Interviewer: What is the target, and where is its site?

Designer: It is the J domain of the DnaJ homolog dnj-2 from Caenorhabditis elegans, and the site is a mostly helical surface. All structures and binding effects here are model predictions, so experiments might show something different.

Interviewer: The target sequence is: NCYDVLEVNREEFDKQKLAKAYRALARKHHPDRVKNKEEKLLAEERFRVIATAYETLKDDEAKTNYDYYL

The starting antibody Fv is: VH: QVQLQQSGPRLVRPSQTLSLTCAISGDSITNSLVSWNWIRQSPSRGLEWLGYTSYNSKWRNDYAVSVKSRITVNPDTSRNQFTLQLNSVTPEDTALYYCARFNLLYGLTYWGQGTLVTVSS VL: QSALTQPASVSGSPGQSITISCTGTSSDIGDDGVVSWYQQHPDKAPKVLLYYDNKRLSGVSSRFSGSKSGNTASLTISGLQAEDQADYHCSSETSDERWVFGGGTKLTVL

Computed backbone of the complex, before any changes:
């Protein structure tokens, strides 16, 4: 789930901690860090998963909806 | 190479809408790794981020609190460009306006050439 | 009213080192990796010098270095040269993907 993807605690949710987790993961897995074409495609997919999880949890309306079905 | 080319009027009357366009070459406005931003600069406030549009499966926008009630940033995929609309301007909105691409890894690395907009009667 | 405080101006002579400070709250600047530094020459757009507090963008001289202690970030320029005369801006990315800038510092090379 999005909390697991970003390695953040749902019960102690804090937008500042969320942004820190996202920045760390995104920088580690950012496709622009990868030169090999096949590895870059995998990095782009991983980055999309990370970015989508972040966008789901950072927006109050999206997060409320996500948590309801979690 | 990524280039951002700005266009739009340089003089706007108070209470009217300021509208600027930023055309993108060398990248796609739907590039999910970046966001497309407007920043302005004035002697009294320095650099001031205004807002962005970005695409990751759907369009998202966010805006600075100071202008949130008056600002819209709209993408145009068919022309590979994005626009700034700032409503109800006053002389306090006089500034040098820039569009810029944000990359999470490196920051605001590509900027347009700047458009000095004067708001006066 | 800038969220980050920079000195309005600093000056130095060729060959000297200078430091420009950028101070904010812990929520603005205390996090690891949120600070960037931009150089802006007259009539030109800002350009990134440093990102992630102290990483140099490719092509930026090693004379530019960054550090952060507590809620104050610092840009140090060693071996000052005439072409370093410019405005310098710090910025921070807030937790909600918004950006705040310092008021800018005019560096004069004497």

HC and LC mark its heavy and light chains, each numbered sequentially. Does LC S95->I strengthen binding?

Designer: Yes, predicted binding strengthens slightly, making this the running best. In CDR-L3, serine's backbone hydrogen bond to target Y54 gives way to isoleucine resting against target Q16 and A19, a patch that probably suits a nonpolar side chain.

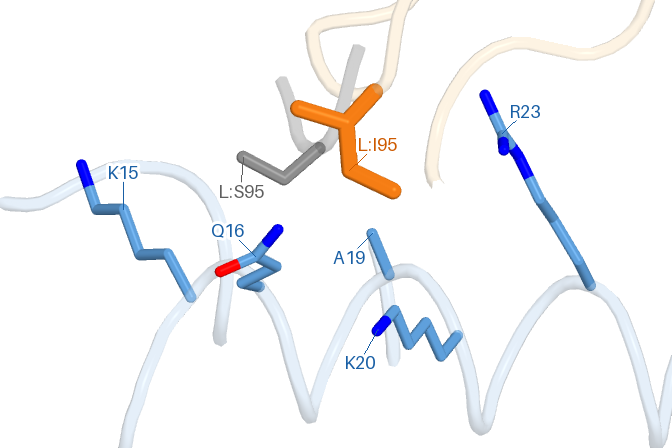
LC S95->I near target Q16 and A19, with the old side chain gray, the new one orange and target residues blue. In every panel, a dashed line is a polar contact in that particular model; some don't hold up in repeat predictions, and the text doesn't count them.

Interviewer: Does HC L104->W make this a weaker binder?

Designer: Yes, weaker in the prediction, so leucine stays. This CDR-H3 leucine lies against target Y22 and F47. Tryptophan meets target F47, R48 and A51 as the pose shifts, perhaps from its bulk, and HC L33 leaves target P31 and F47.

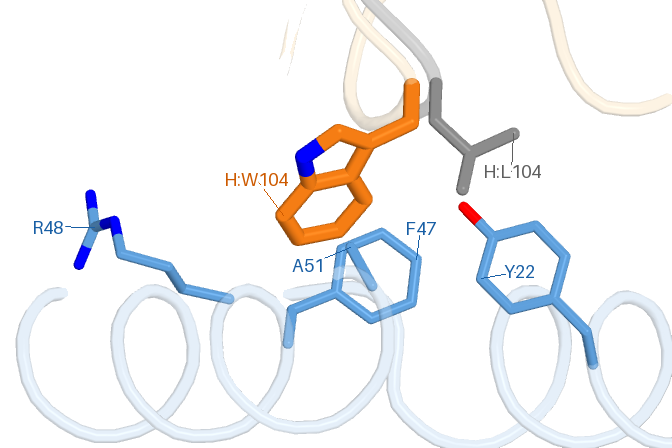
HC L104->W near target Y22, F47, R48 and A51, with the old binder laid onto the new pose.

Interviewer: What is the expected affinity change for LC D32->Y?

Designer: An increase, and the change is kept. In CDR-L1, aspartate hydrogen-bonds to target Q16 and forms a salt bridge with target K20. Tyrosine lies against both, suggesting that covering them matters more than pairing charges.

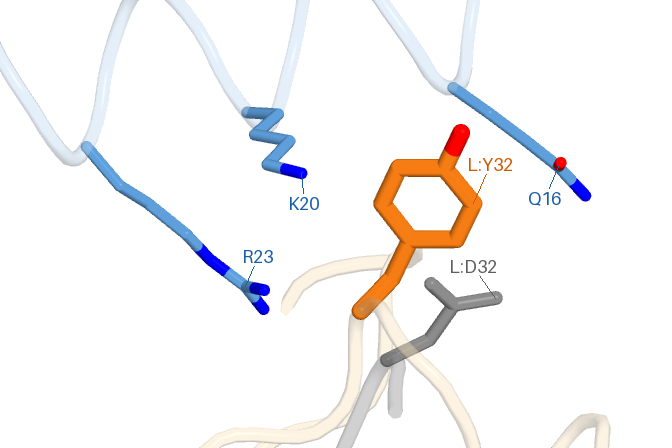
LC D32->Y with target Q16, K20 and R23.

Interviewer: Does HC N56->R + HC L105->I + LC K55->I gain or lose affinity against the running best?

Designer: Neither; predicted affinity is about the same, and none is kept. HC R56 forms a salt bridge with target E55, where asparagine only grazed the surface. As the pose shifts, HC I105 moves to target P31 and F47, and LC I55 takes over the old leucine's contacts with target H30, D32 and R33. HC L33 loses its packing, so gains and losses may cancel.

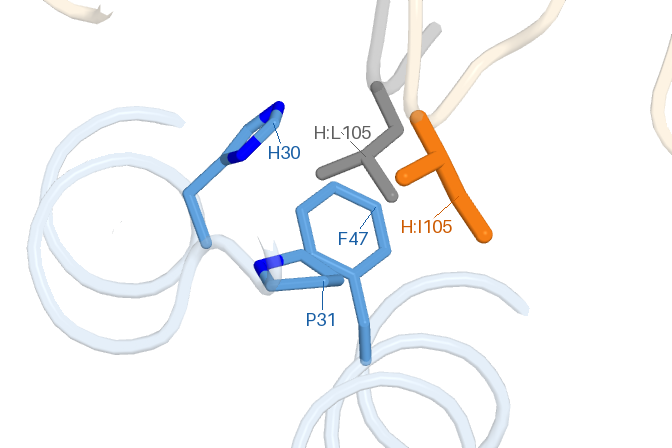
HC L105->I near target H30, P31 and F47, with the old binder laid onto the new pose.

Interviewer: Evaluate LC V34->L: better binder, worse, or equivalent?

Designer: Equivalent, as modelled, so valine stays. Either residue at this CDR-L1 position touches target R23, and the extra carbon brings no evident benefit.

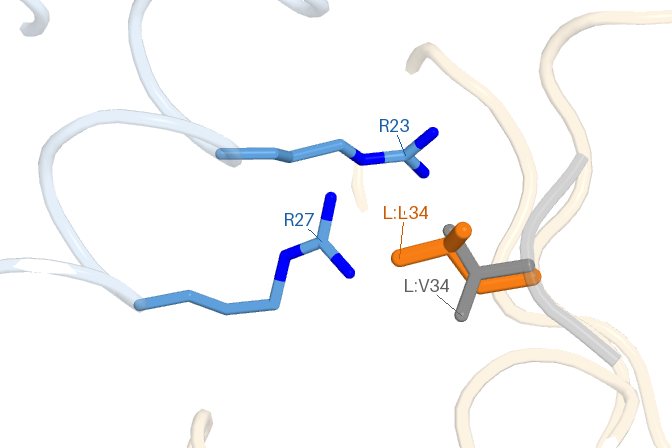
LC V34->L with target R23 and R27.

Interviewer: Tighter or looser binding after HC L104->W, now on the current running best?

Designer: Looser, the prediction says, and it is dropped. Tryptophan lies along target R23, A26 and R27, giving up leucine's contact with target Y22 and backbone hydrogen bond to target R27. Both tryptophan trials lose that tyrosine contact, which may be part of the cost.

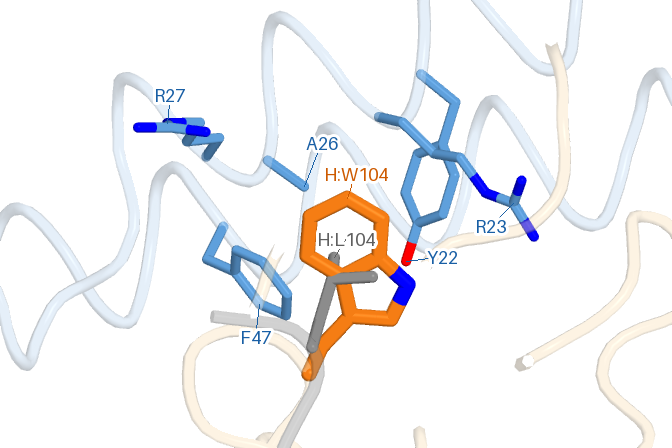
HC L104->W with target Y22, R23, A26 and R27.

Interviewer: Does HC L104->E + LC I95->L + LC E97->F strengthen binding?

Designer: No, predicted binding gets slightly weaker, so the running best stands. HC E104 still touches target Y22 but loses the backbone bond, and LC L95 keeps target Q16 but not A19. LC F97 trades a hydrogen bond to target Y54 and a salt bridge to target K58 for packing against target K15, A19, Y54 and K58. No single change can be blamed.

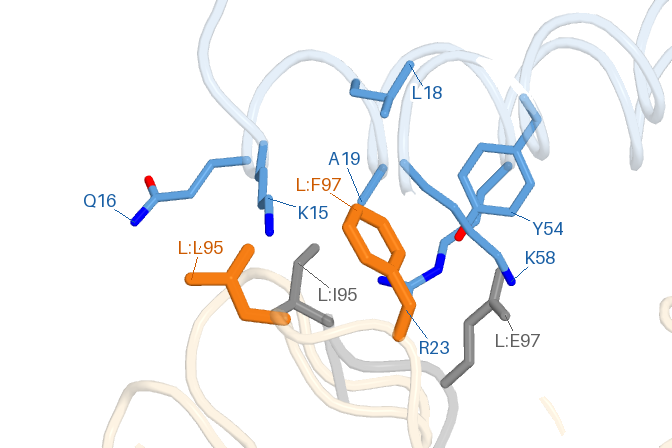
LC E97->F + LC I95->L with target K15, Q16, A19, Y54 and K58.

Interviewer: Does HC R60->K make this a weaker binder?

Designer: No, computed binding is essentially unchanged, and arginine stays. Lysine at this CDR-H2 position loses the packing and salt bridge with target E55, so that pairing seems dispensable here.

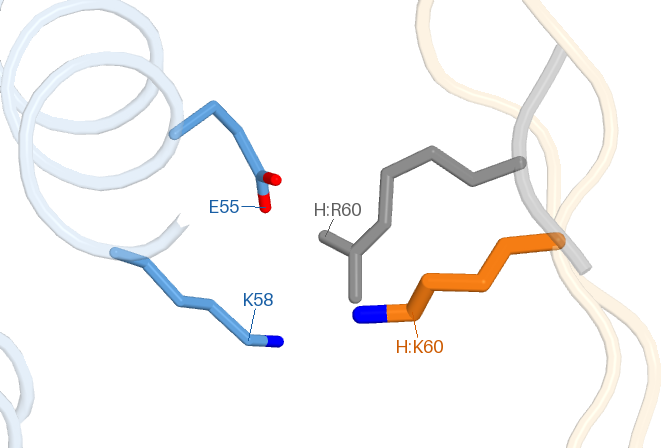
HC R60->K with target E55 and K58.

Interviewer: What is the expected affinity change for LC I95->E?

Designer: A decrease, so isoleucine remains. Glutamate hydrogen-bonds to target Q16 but leaves target A19, whose methyl group presumably prefers a nonpolar neighbour.

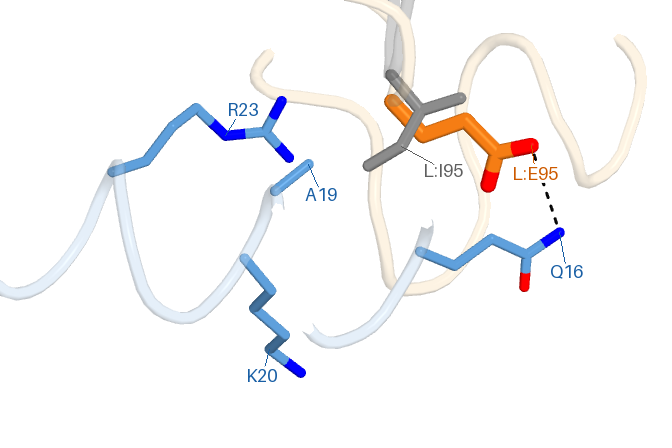
LC I95->E with target Q16, A19, K20 and R23.

Interviewer: Explain whether HC N103->Y + HC L105->Y + LC Y52->D gains or loses affinity.

Designer: It loses predicted affinity and is set aside. HC Y103 keeps a hydrogen bond to target D32 but not H30. HC Y105 gains one to target R33, losing leucine's backbone bond to target R27. LC D52 replaces ring packing against target R27 with a salt bridge. Elsewhere, HC L104 leaves target Y22. The new polar contacts apparently do not compensate, though the changes cannot be judged separately.

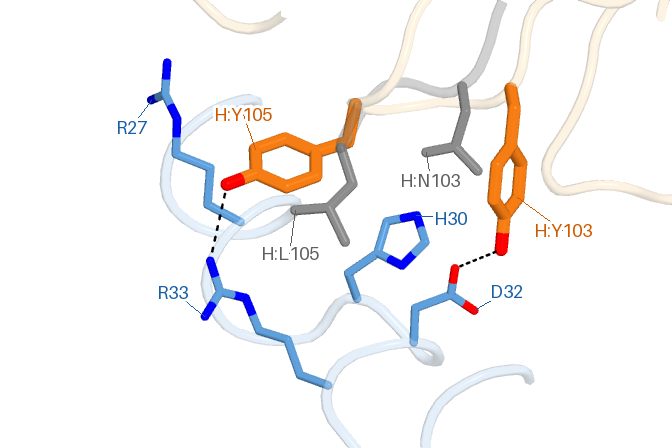
HC L105->Y + HC N103->Y with target R27, H30, D32 and R33.

Interviewer: Tighter or looser after HC Y106->N?

Designer: Tighter, as computed, and it joins the running best. This CDR-H3 tyrosine only brushes target D32, and asparagine makes no lasting contact. HC N103 even loses its hydrogen bonds to target H30 and D32, so the contacts do not explain the gain.

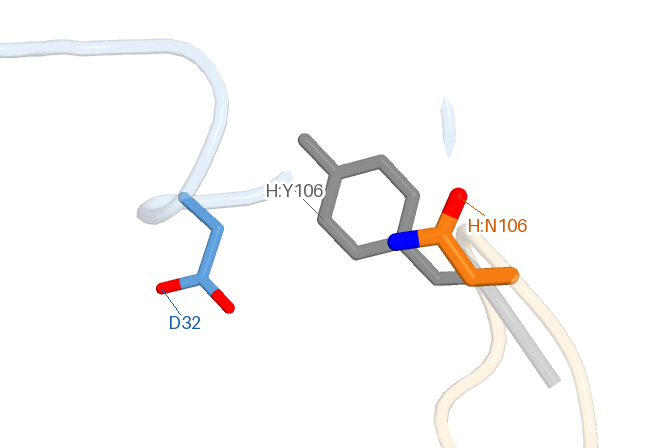
HC Y106->N with target D32.

Interviewer: Evaluate HC L105->I alone: better, worse, or equivalent?

Designer: A far worse binder in the prediction, so leucine stays. Leucine nestles against target H30, D32 and R33, whereas isoleucine touches only target R27 and H30. The backbone hydrogen bonds from HC positions 104 and 105 to target R27 disappear. Branching next to the backbone may distort this stretch of CDR-H3.

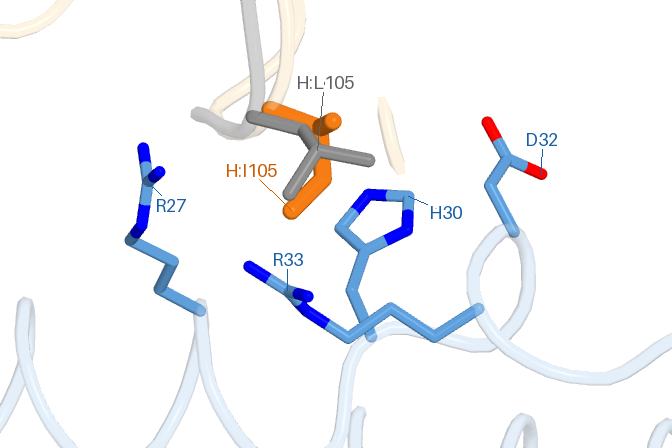
HC L105->I with target R27, H30, D32 and R33.

Interviewer: Does HC S54->Y + HC N56->R + LC E97->F strengthen binding?

Designer: Yes, it strengthens predicted binding, and all three carry forward. In CDR-H2, HC Y54 hydrogen-bonds to target E55 and K58, where serine had no stable contact. HC R56 swaps a hydrogen bond to target T52 for one to target Y22, lies against target A51 and forms a salt bridge with target E55. LC F97 exchanges glutamate's polar contacts for packing against target Y22, R23 and Y54. The larger side chains plausibly fill out this region, but the credit belongs to the set.

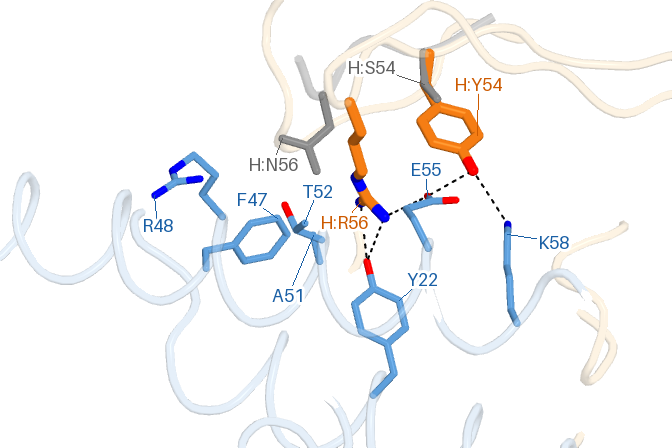
HC N56->R + HC S54->Y with target Y22, A51, T52, E55 and K58.

Interviewer: Does LC Y32->E make this a weaker binder?

Designer: No, modelled binding is about unchanged, and tyrosine stays. Glutamate merely grazes target K20, losing the ring's packing and the backbone bond to target R23. Given tyrosine's earlier gain over aspartate, the contacts leave this tolerance unexplained.

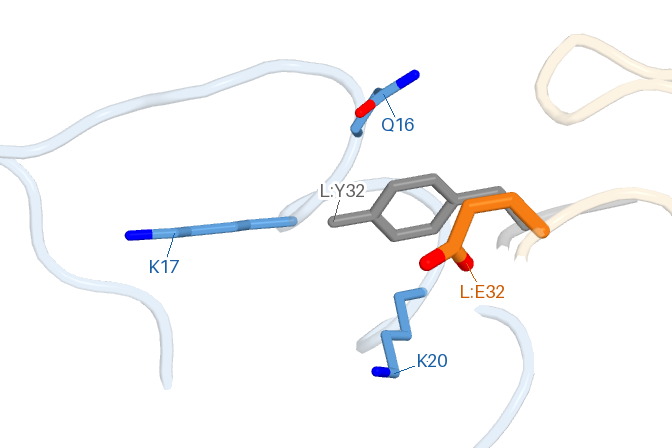
LC Y32->E with target Q16, K17 and K20.

Interviewer: What is the expected affinity change for HC R56->K?

Designer: A large decrease, so arginine is retained. Lysine keeps the hydrogen bond to target Y22 but loses target A51 and E55, while HC Y54 loses its hold on target E55 and K58. Positive charge alone seems insufficient; arginine's longer reach and flat, branched tip may organize this cluster.

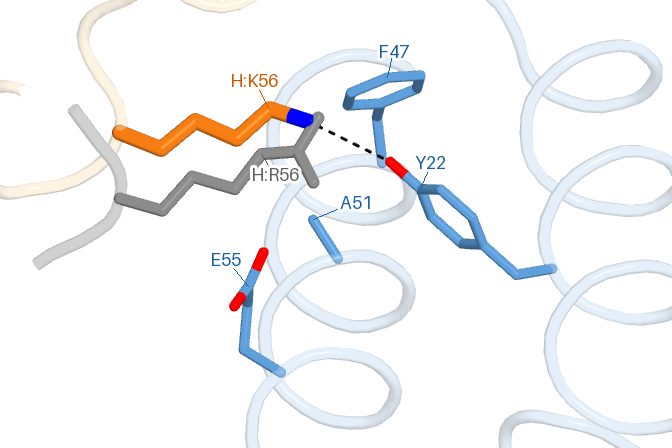
HC R56->K with target Y22, F47, A51 and E55.

Interviewer: Does LC E93->D gain or lose affinity?

Designer: Neither; predicted affinity is conserved, and glutamate stays. Either acid in CDR-L3 makes the salt bridge and backbone hydrogen bond with target R23, so length appears to matter little.

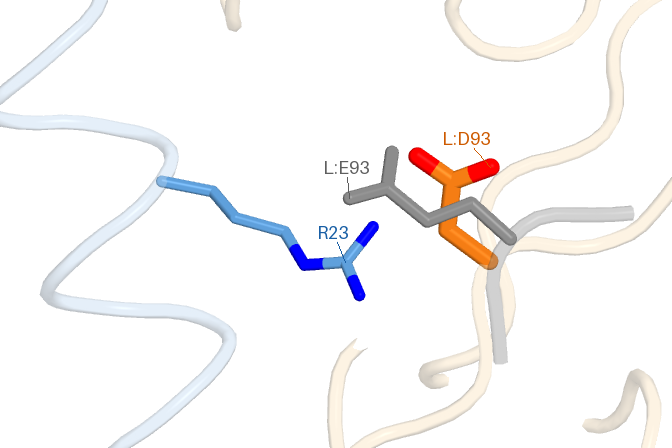
LC E93->D with target R23.

Interviewer: Which design is best overall?

Designer: The one carrying HC S54->Y + HC N56->R + HC Y106->N + LC D32->Y + LC S95->I + LC E97->F. It is predicted to bind far better than the start, with a confidently modelled interface.

Its sequence is: VH: QVQLQQSGPRLVRPSQTLSLTCAISGDSITNSLVSWNWIRQSPSRGLEWLGYTYYRSKWRNDYAVSVKSRITVNPDTSRNQFTLQLNSVTPEDTALYYCARFNLLNGLTYWGQGTLVTVSS VL: QSALTQPASVSGSPGQSITISCTGTSSDIGDYGVVSWYQQHPDKAPKVLLYYDNKRLSGVSSRFSGSKSGNTASLTISGLQAEDQADYHCSSETIDFRWVFGGGTKLTVL

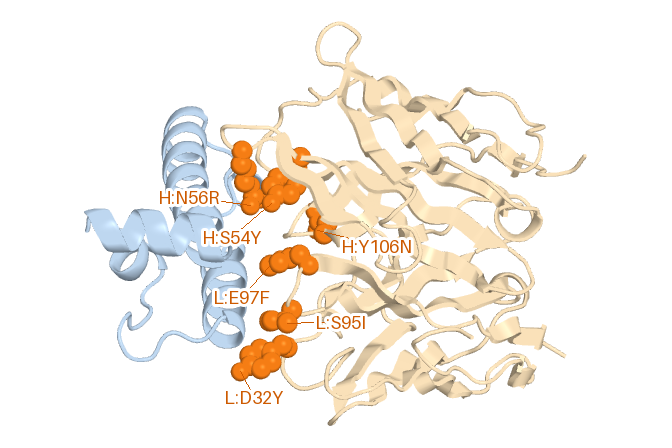
The whole final complex, with the target pale blue, the binder pale orange and side chains that differ from the start as orange spheres.

Interviewer: What does this target want from a binder?

Designer: The predictions favor two CDR-H3 leucines: HC L104 against target Y22 and F47, and HC L105 against target H30, D32 and R33, both with backbone bonds to target R27. Around target E55 they favor arginine at HC 56, accompanied by tyrosine at HC 54, with phenylalanine at LC 97 against target Y22 and Y54. They also prefer nonpolar isoleucine at LC 95 beside target A19 and, for unclear reasons, asparagine over tyrosine at HC 106.

There is more latitude at LC 32, where tyrosine beats aspartate but glutamate later matches it, and conservative swaps are tolerated at LC 34, LC 93 and HC 60. The predictions argue against tryptophan at HC 104, glutamate at LC 95 and, above all, two deceptively mild changes: HC L105->I on its own and HC R56->K.